A tryptophan in a loop of the target, a YhcG N-terminal domain-containing protein, marked one part of this site, and a helix rich in threonines and aliphatic side chains supplied much of the rest. Every structure and binding effect described here was computed, not measured.

The target sequence was: MKMDEISKREDSLFEHVSKLIDEARKHVKTTIDTTMVYTYYGVGKYIVVDEQQGYARAKYGKTVLRNLSKKLTERYGKGWSVETLTAARKFYQIYSEGKIANTVYEIQENADIHFTLSWSHYLILMRIANQNERNFYEIECYKQNWSVRQLQRQYNSSLYERWSGLLSLKKMRN

The starting design, an 81-residue minibinder, was: QEVSESEFARPIKILLLFLEMLAKIISNNDDDDDDDDGAIQERTFEAFKEFFGDDDDDYDPEELRPYFNFLYFLYKLKKNQ

The two are predicted to dock like this:
């Protein structure tokens, strides 16, 4: 085998293996993101259900989350702070009403809870108080495959306001 | 094809094995077998950042921390079996 042919085969092998590794990294990240988001949704659900029971008994307090955080941290390590649990609670409260259906990808009229973004994306989206604006950024983020930083940049640039103006112009056409 | 989730579950298994190796190496450098698991987790994260981080991709390495903490949680679930 000539040296030029060996070098070309080695370069082609490296390129194929490198692409496979990059695809594997992306797939692992996507799988972890999906698992993370659904886990935090479930954690939020249990916290809200427990609060409802504690409210009924007038015994719920701020120490419940602190104690839960302490126990989870002792058993599972860092990543179960009170801040994380509070965010999980808010995430369930926002998305459990079925108002955040992933309409871009569904024909069904009934809302199915589908989470297409990472936890870090949802942490940003939860800061947006207006539900229509939040839904817009969630949909666009998925369609455009935005990173967390790109989502932040687009929100900071008031994209929703410009999109609303384009919708007004579209209604004036045909 | 994409219907077989087992084809794409293999990278997750490899990553969990890699994490297990890193955590064992880090914990074995201590004289005390009851080491602070938080310190082990933090040092393991530092090694994890070098494997998955890229200085030129406009990534803040701390953006990896929630992913790593969740992956470490999965590792702890497996270890506690």

At the outset, Phe73 on the binder's third helix lay against that tryptophan, Trp80, and target Tyr76. Binder Phe70 rested on Thr35, Met36 and Thr39 of the target helix, while the binder's first helix met target Val28 and Thr31.

In trial 1, introducing Gln41→Tyr + Tyr67→Arg into the binder greatly increased its predicted affinity. Tyr67 had hydrogen-bonded to target Lys29 and Ser118 but only leaned on Asp33; arginine formed a salt bridge with that aspartate and lay along target Lys29 and Ile32. Tyr41 stayed against target Lys78 without the glutamine's hydrogen bond to its backbone. The pose shifted, bringing binder Phe8 onto target Tyr38. The new charge pair plausibly helped, though neither mutation was tested alone. Both were carried forward in the new running best.

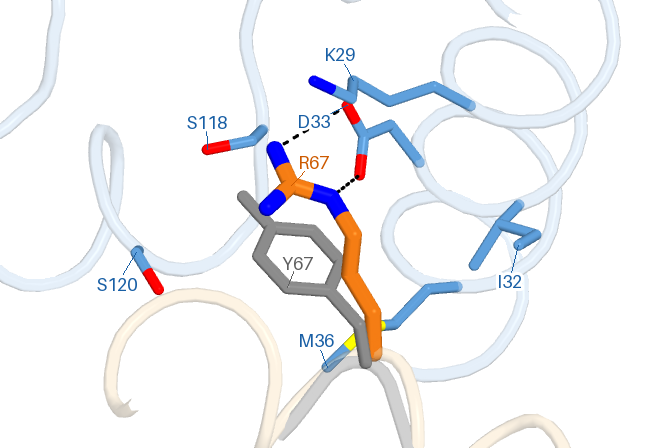
Tyr67→Arg near target Lys29, Ile32 and Asp33, with the old side chain gray, the new one orange and target residues blue. Each close-up shows one of several predicted models, with close polar atoms joined by dashes; the description keeps to bonds found in a majority of the models.

Trial 2 evaluated Val3→Lys + Phe70→Leu + Asn80→Asp, and the prediction was strongly unfavorable. The variant could not be placed reliably. Val3 had made no lasting contact and Asn80 only grazed the target, so suspicion fell on Phe70: leucine may be too small to cover target Thr35, Met36 and Thr39.

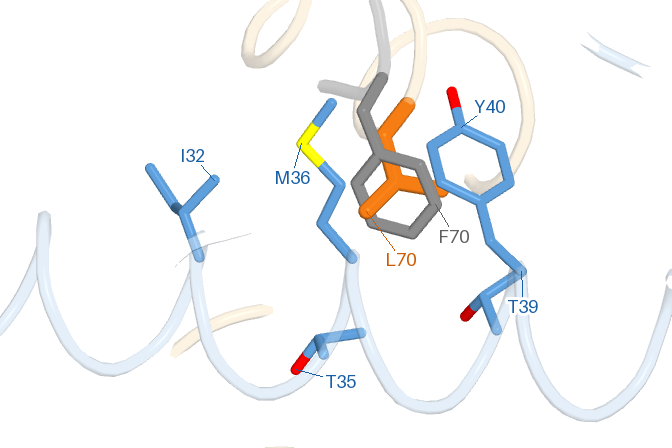
Phe70→Leu beside target Thr35, Met36 and Thr39.

In trial 3, the Tyr41→Asp + Asp58→Tyr + Arg67→Ser + Phe73→Ile variant's modelled engagement with the target faded sharply. No convincing complex emerged. Serine could not replace the salt bridge to target Asp33, and the rings against target Lys78 and Trp80 were gone, leaving several possible causes.

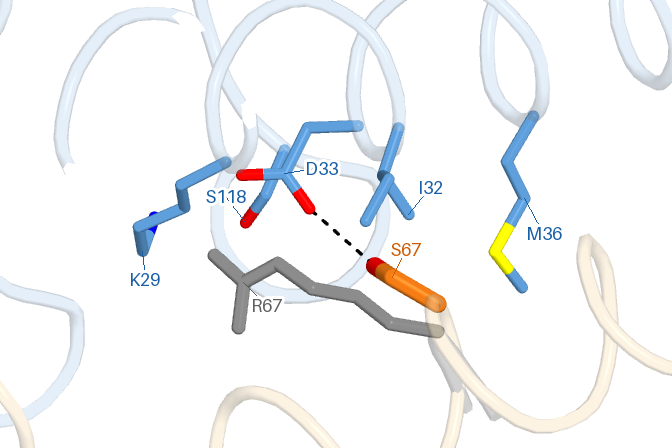
Arg67→Ser with target Lys29, Ile32 and Asp33.

Trial 4, Arg67→Glu + Asn80→Tyr, amounted to a large downgrade in predicted binding. Glu67 found a salt bridge with target Lys29, but put a negative charge beside target Asp33, the arginine's former partner. Tyr80 gave up only a marginal contact. Repulsion from the aspartate probably outweighed the new pairing.

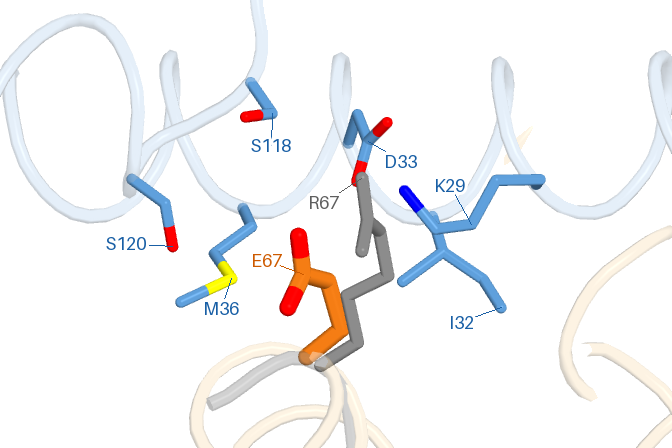
Arg67→Glu near target Lys29 and Asp33.

In trial 5, the binder bearing Phe18→Arg + Phe73→Ile was predicted to underperform the running best by a wide margin. It had no dependable pose. Phe18 had covered target Val28, a poor partner for a charged group, and Phe73 had met target Tyr76 and Trp80, which a short, branched isoleucine may struggle to span.

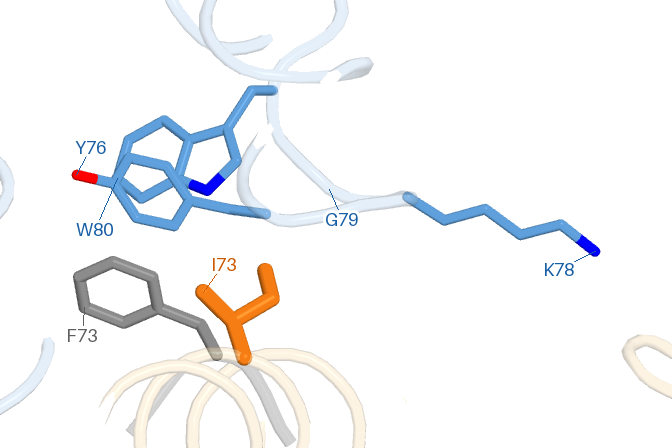
Phe73→Ile beside target Tyr76 and Trp80.

Relative to the running best, Asp58→Glu + Glu63→Ala + Phe70→Met + Leu71→Phe in trial 6 seemed to strongly disfavor the modelled complex. Its geometry was left uncertain. Alanine removed a salt bridge to target Arg149, methionine replaced the flat ring over target Met36, and phenylalanine may have crowded target Ile32, where Leu71 had fitted.

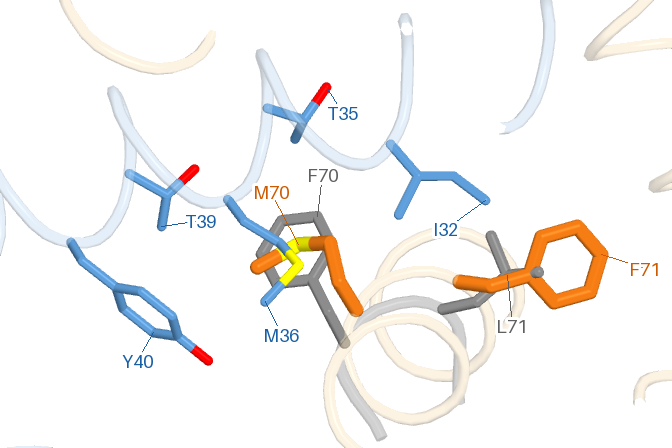
Phe70→Met + Leu71→Phe with target Ile32, Thr35, Met36 and Thr39.

In trial 7, introducing Phe18→Ser + Phe52→Val + Arg67→Gln + Phe73→Ala greatly decreased predicted affinity. No trustworthy arrangement was found. Each binder helix lost a ring, from contacts that included target Val28, Ile32 and Trp80, and neutral glutamine offered no charge to target Asp33. The damage could well have been cumulative.

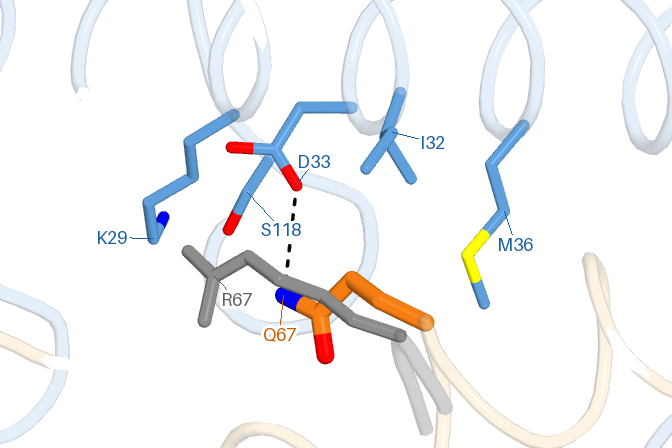
Arg67→Gln near target Lys29, Ile32 and Asp33.

Trial 8 tested Phe8→Leu + Asp60→Gln + Phe73→Met, and the computed call was unfavorable. Leu8 lost hold of target Tyr38, and Gln60 merely brushed target Arg149, where aspartate had made a salt bridge. Methionine, long and flexible, still reached target Tyr76 and Trp80, so the other two mutations may have cost more.

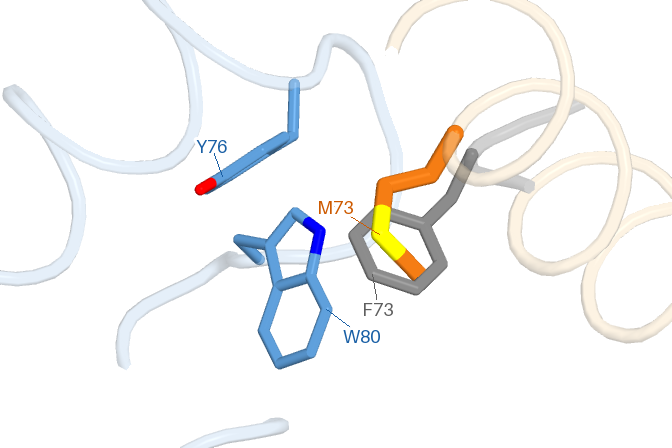
Phe73→Met with target Tyr76 and Trp80.

In trial 9, the Phe52→Gln + Pro66→Leu + Arg67→Leu variant's predicted engagement fell steeply. The binder could not be positioned with confidence. Pro66 had hardly met the target, but Phe52 had lain across target Val28, Lys29 and Ile32, a largely greasy surface ill suited to glutamine. Leu67 offered hydrocarbon without a charge for target Asp33, probably a further loss.

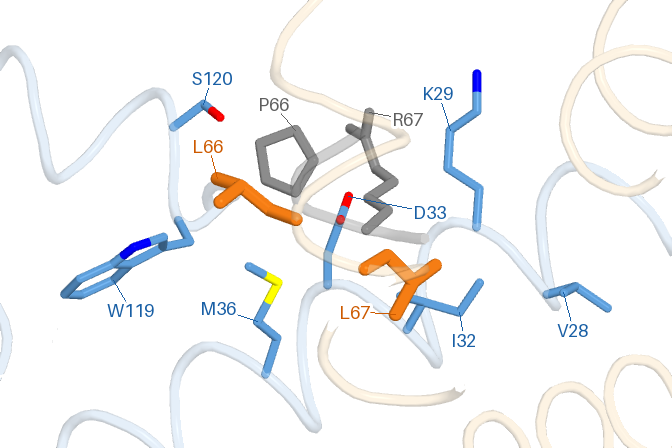
Arg67→Leu + Pro66→Leu, superposed on the earlier design's pose, near target Lys29, Asp33 and Met36.

Trial 10, Glu2→Asp + Leu15→Phe, was a downgrade in computed binding. Leu15, on the binder's first helix, had nestled among target Thr31, Ile32 and Thr35; phenylalanine kept only Ile32, and binder Phe8 came off target Tyr38. Since Glu2 had been peripheral, a rigid ring fitting poorly at position 15 seemed the likelier cause.

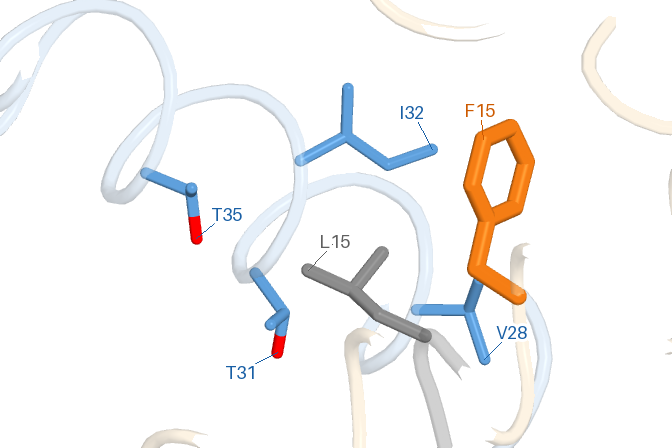
Leu15→Phe beside target Thr31, Ile32 and Thr35.

In trial 11, the binder bearing Ile14→Leu + Leu15→Val + Asn80→Ala underperformed the running best in the predictions. Val15 also lost target Thr31 and Thr35, Leu14 let go of target His27, and binder Phe18 left target Val28. Ala80 shed only a faint contact. Taken with the previous trial, this suggested that position 15 suited leucine's particular length and shape.

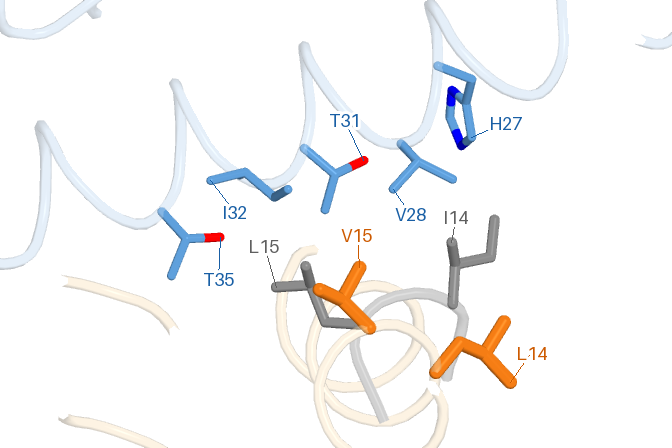
Leu15→Val + Ile14→Leu with target His27, Thr31, Ile32 and Thr35.

Relative to the running best, Glu2→Pro + Arg10→Gln + Ile14→Phe in trial 12 was predicted to favor complex formation. Ile14 had reached only target His27, whereas phenylalanine spread across His27, Val28 and Thr31. Binder Phe51 gained target Val28 as binder Phe52 left target Ile32. Neither Pro2 nor Gln10 held the target steadily, making the broader ring a plausible, though unisolated, explanation. All three mutations were kept.

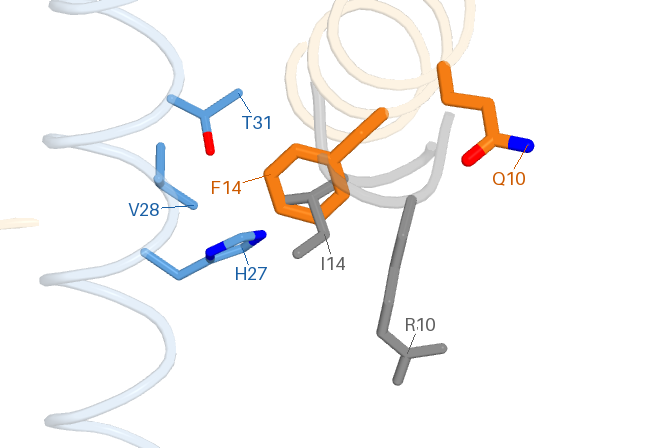
Ile14→Phe + Arg10→Gln with target His27, Val28 and Thr31.

In trial 13, introducing Gln1→Asn + Val3→Leu + Pro11→Asn + Asn80→Gln increased predicted affinity. The binder's previously unengaged N-terminus settled onto the target: Asn1 made a backbone hydrogen bond to target His114, and the longer Leu3 reached target Thr34 and Tyr38. Asn11 sat against target Thr31, which proline had only skimmed. Gln80 traded a hydrogen bond to the backbone of target Arg75 for packing against that residue. The wider footprint may explain the gain, and all four mutations entered the running best.

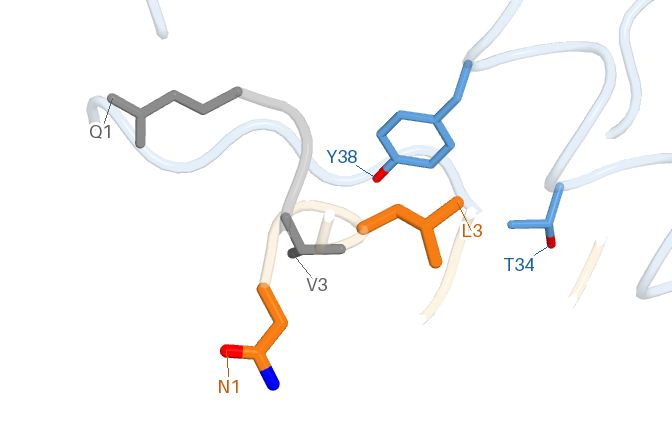
Gln1→Asn + Val3→Leu near target Thr34 and Tyr38, with the earlier binder superposed on the variant's pose.

Trial 14 assessed Phe51→His + Asp60→Ser + Leu71→Tyr + Leu77→Ile, and the prediction was heavily unfavorable. No reliable binding mode remained. Histidine and tyrosine brought polar groups to positions that had faced target Val28 and Ile32, serine removed the charge paired with target Arg149, and isoleucine reshaped the side chain facing target Tyr76. Any of these could have contributed.

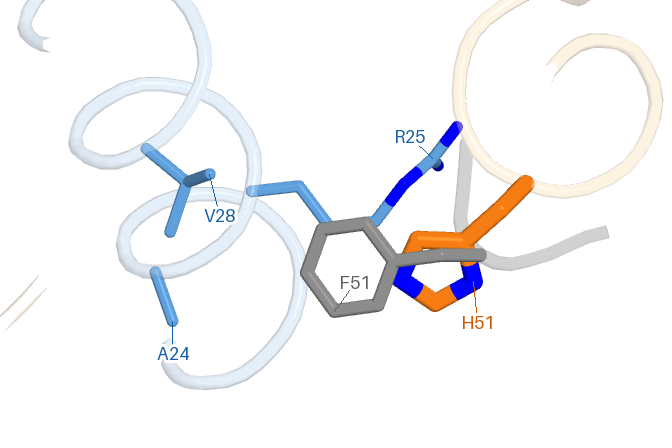
Phe51→His beside target Ala24, Arg25 and Val28.

In trial 15, the Gly38→Asp + Glu63→Gln variant's predicted engagement remained about steady. Binder position 38 had no persistent contact either way. Glu63, once salt-bridged to target Arg149, by now only grazed it, and glutamine was similarly marginal near target Ser120 and Val148, so apparently little was at stake. Neither mutation was kept.

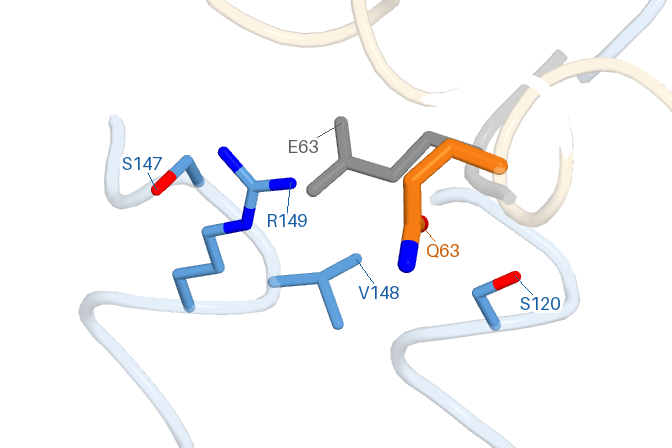
Glu63→Gln near target Ser120, Val148 and Arg149.

Trial 16, Leu3→Met + Leu15→Arg + Phe48→Tyr + Asp58→Leu, came out as a severe downgrade in predicted binding. The binder found no well-defined seat. Arginine put a long, charged side chain where leucine had fitted among target Thr31, Ile32 and Thr35, an obvious suspect, although Tyr48 also added a hydroxyl to a ring that had met target Ile32.

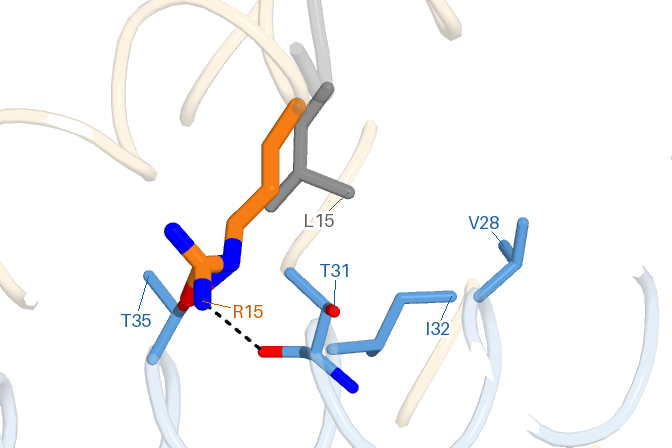
Leu15→Arg with target Thr31, Ile32 and Thr35.

In trial 17, the binder bearing Phe51→Trp + Gly53→Arg + Asp60→Ile + Phe73→Leu was computed to underperform the running best. Trp51 kept the backbone hydrogen bond to target Arg25 but lost target Val28, and Arg53 found no stable partner. Ile60 touched target Arg149 without the salt bridge. Leu73 still met target Tyr76 and Trp80, while binder Tyr41 and Asn69 slipped off target Lys78. Several modest losses probably added up.

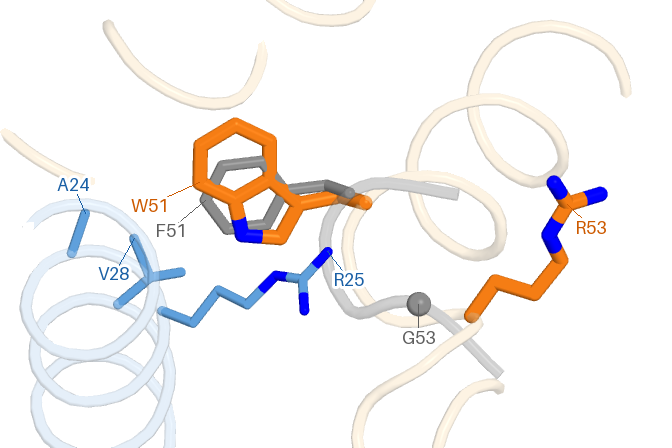
Phe51→Trp + Gly53→Arg near target Ala24, Arg25 and Val28.

The overall best was the trial 13 design, which carried the mutations of trials 1, 12 and 13 and was predicted to bind far better than the start, with a confidently modelled interface.

Its sequence was: NPLSESEFAQNIKFLLLFLEMLAKIISNNDDDDDDDDGAIYERTFEAFKEFFGDDDDDYDPEELRPRFNFLYFLYKLKKQQ

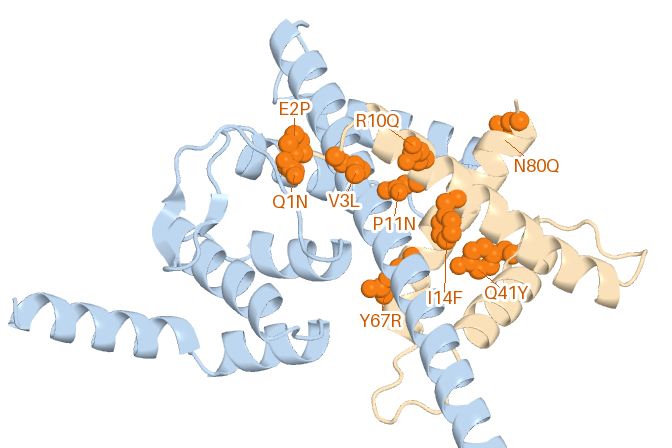
The final complex, with the target pale blue, the binder pale orange and side chains that differ from the start as orange spheres.

What the predictions favored was a closely fitted hydrophobic cover over the target helix from Arg25 to Thr39. On the binder, that meant phenylalanines at positions 8, 14, 18, 48, 51, 52 and 70 and leucines at 15 and 71, with Leu3 extending the cover to target Thr34 and Tyr38. Binder Phe73 served the target's Tyr76 and Trp80; methionine and leucine preserved those contacts, but only in designs that fared worse. Around this core, the preferred charges complemented the target's, with binder Arg67 facing target Asp33 and binder Asp60 facing target Arg149.

The predictions argued against an acid or a neutral replacement for binder Arg67, smaller or more polar substitutes for the interface phenylalanines, and changes of size or charge at binder Leu15. Extra bulk accompanied a gain at binder position 14 but losses at 15, 51 and 71, so fit appeared to matter more than size. Because the mutations always came in groups, each of these preferences remained an inference.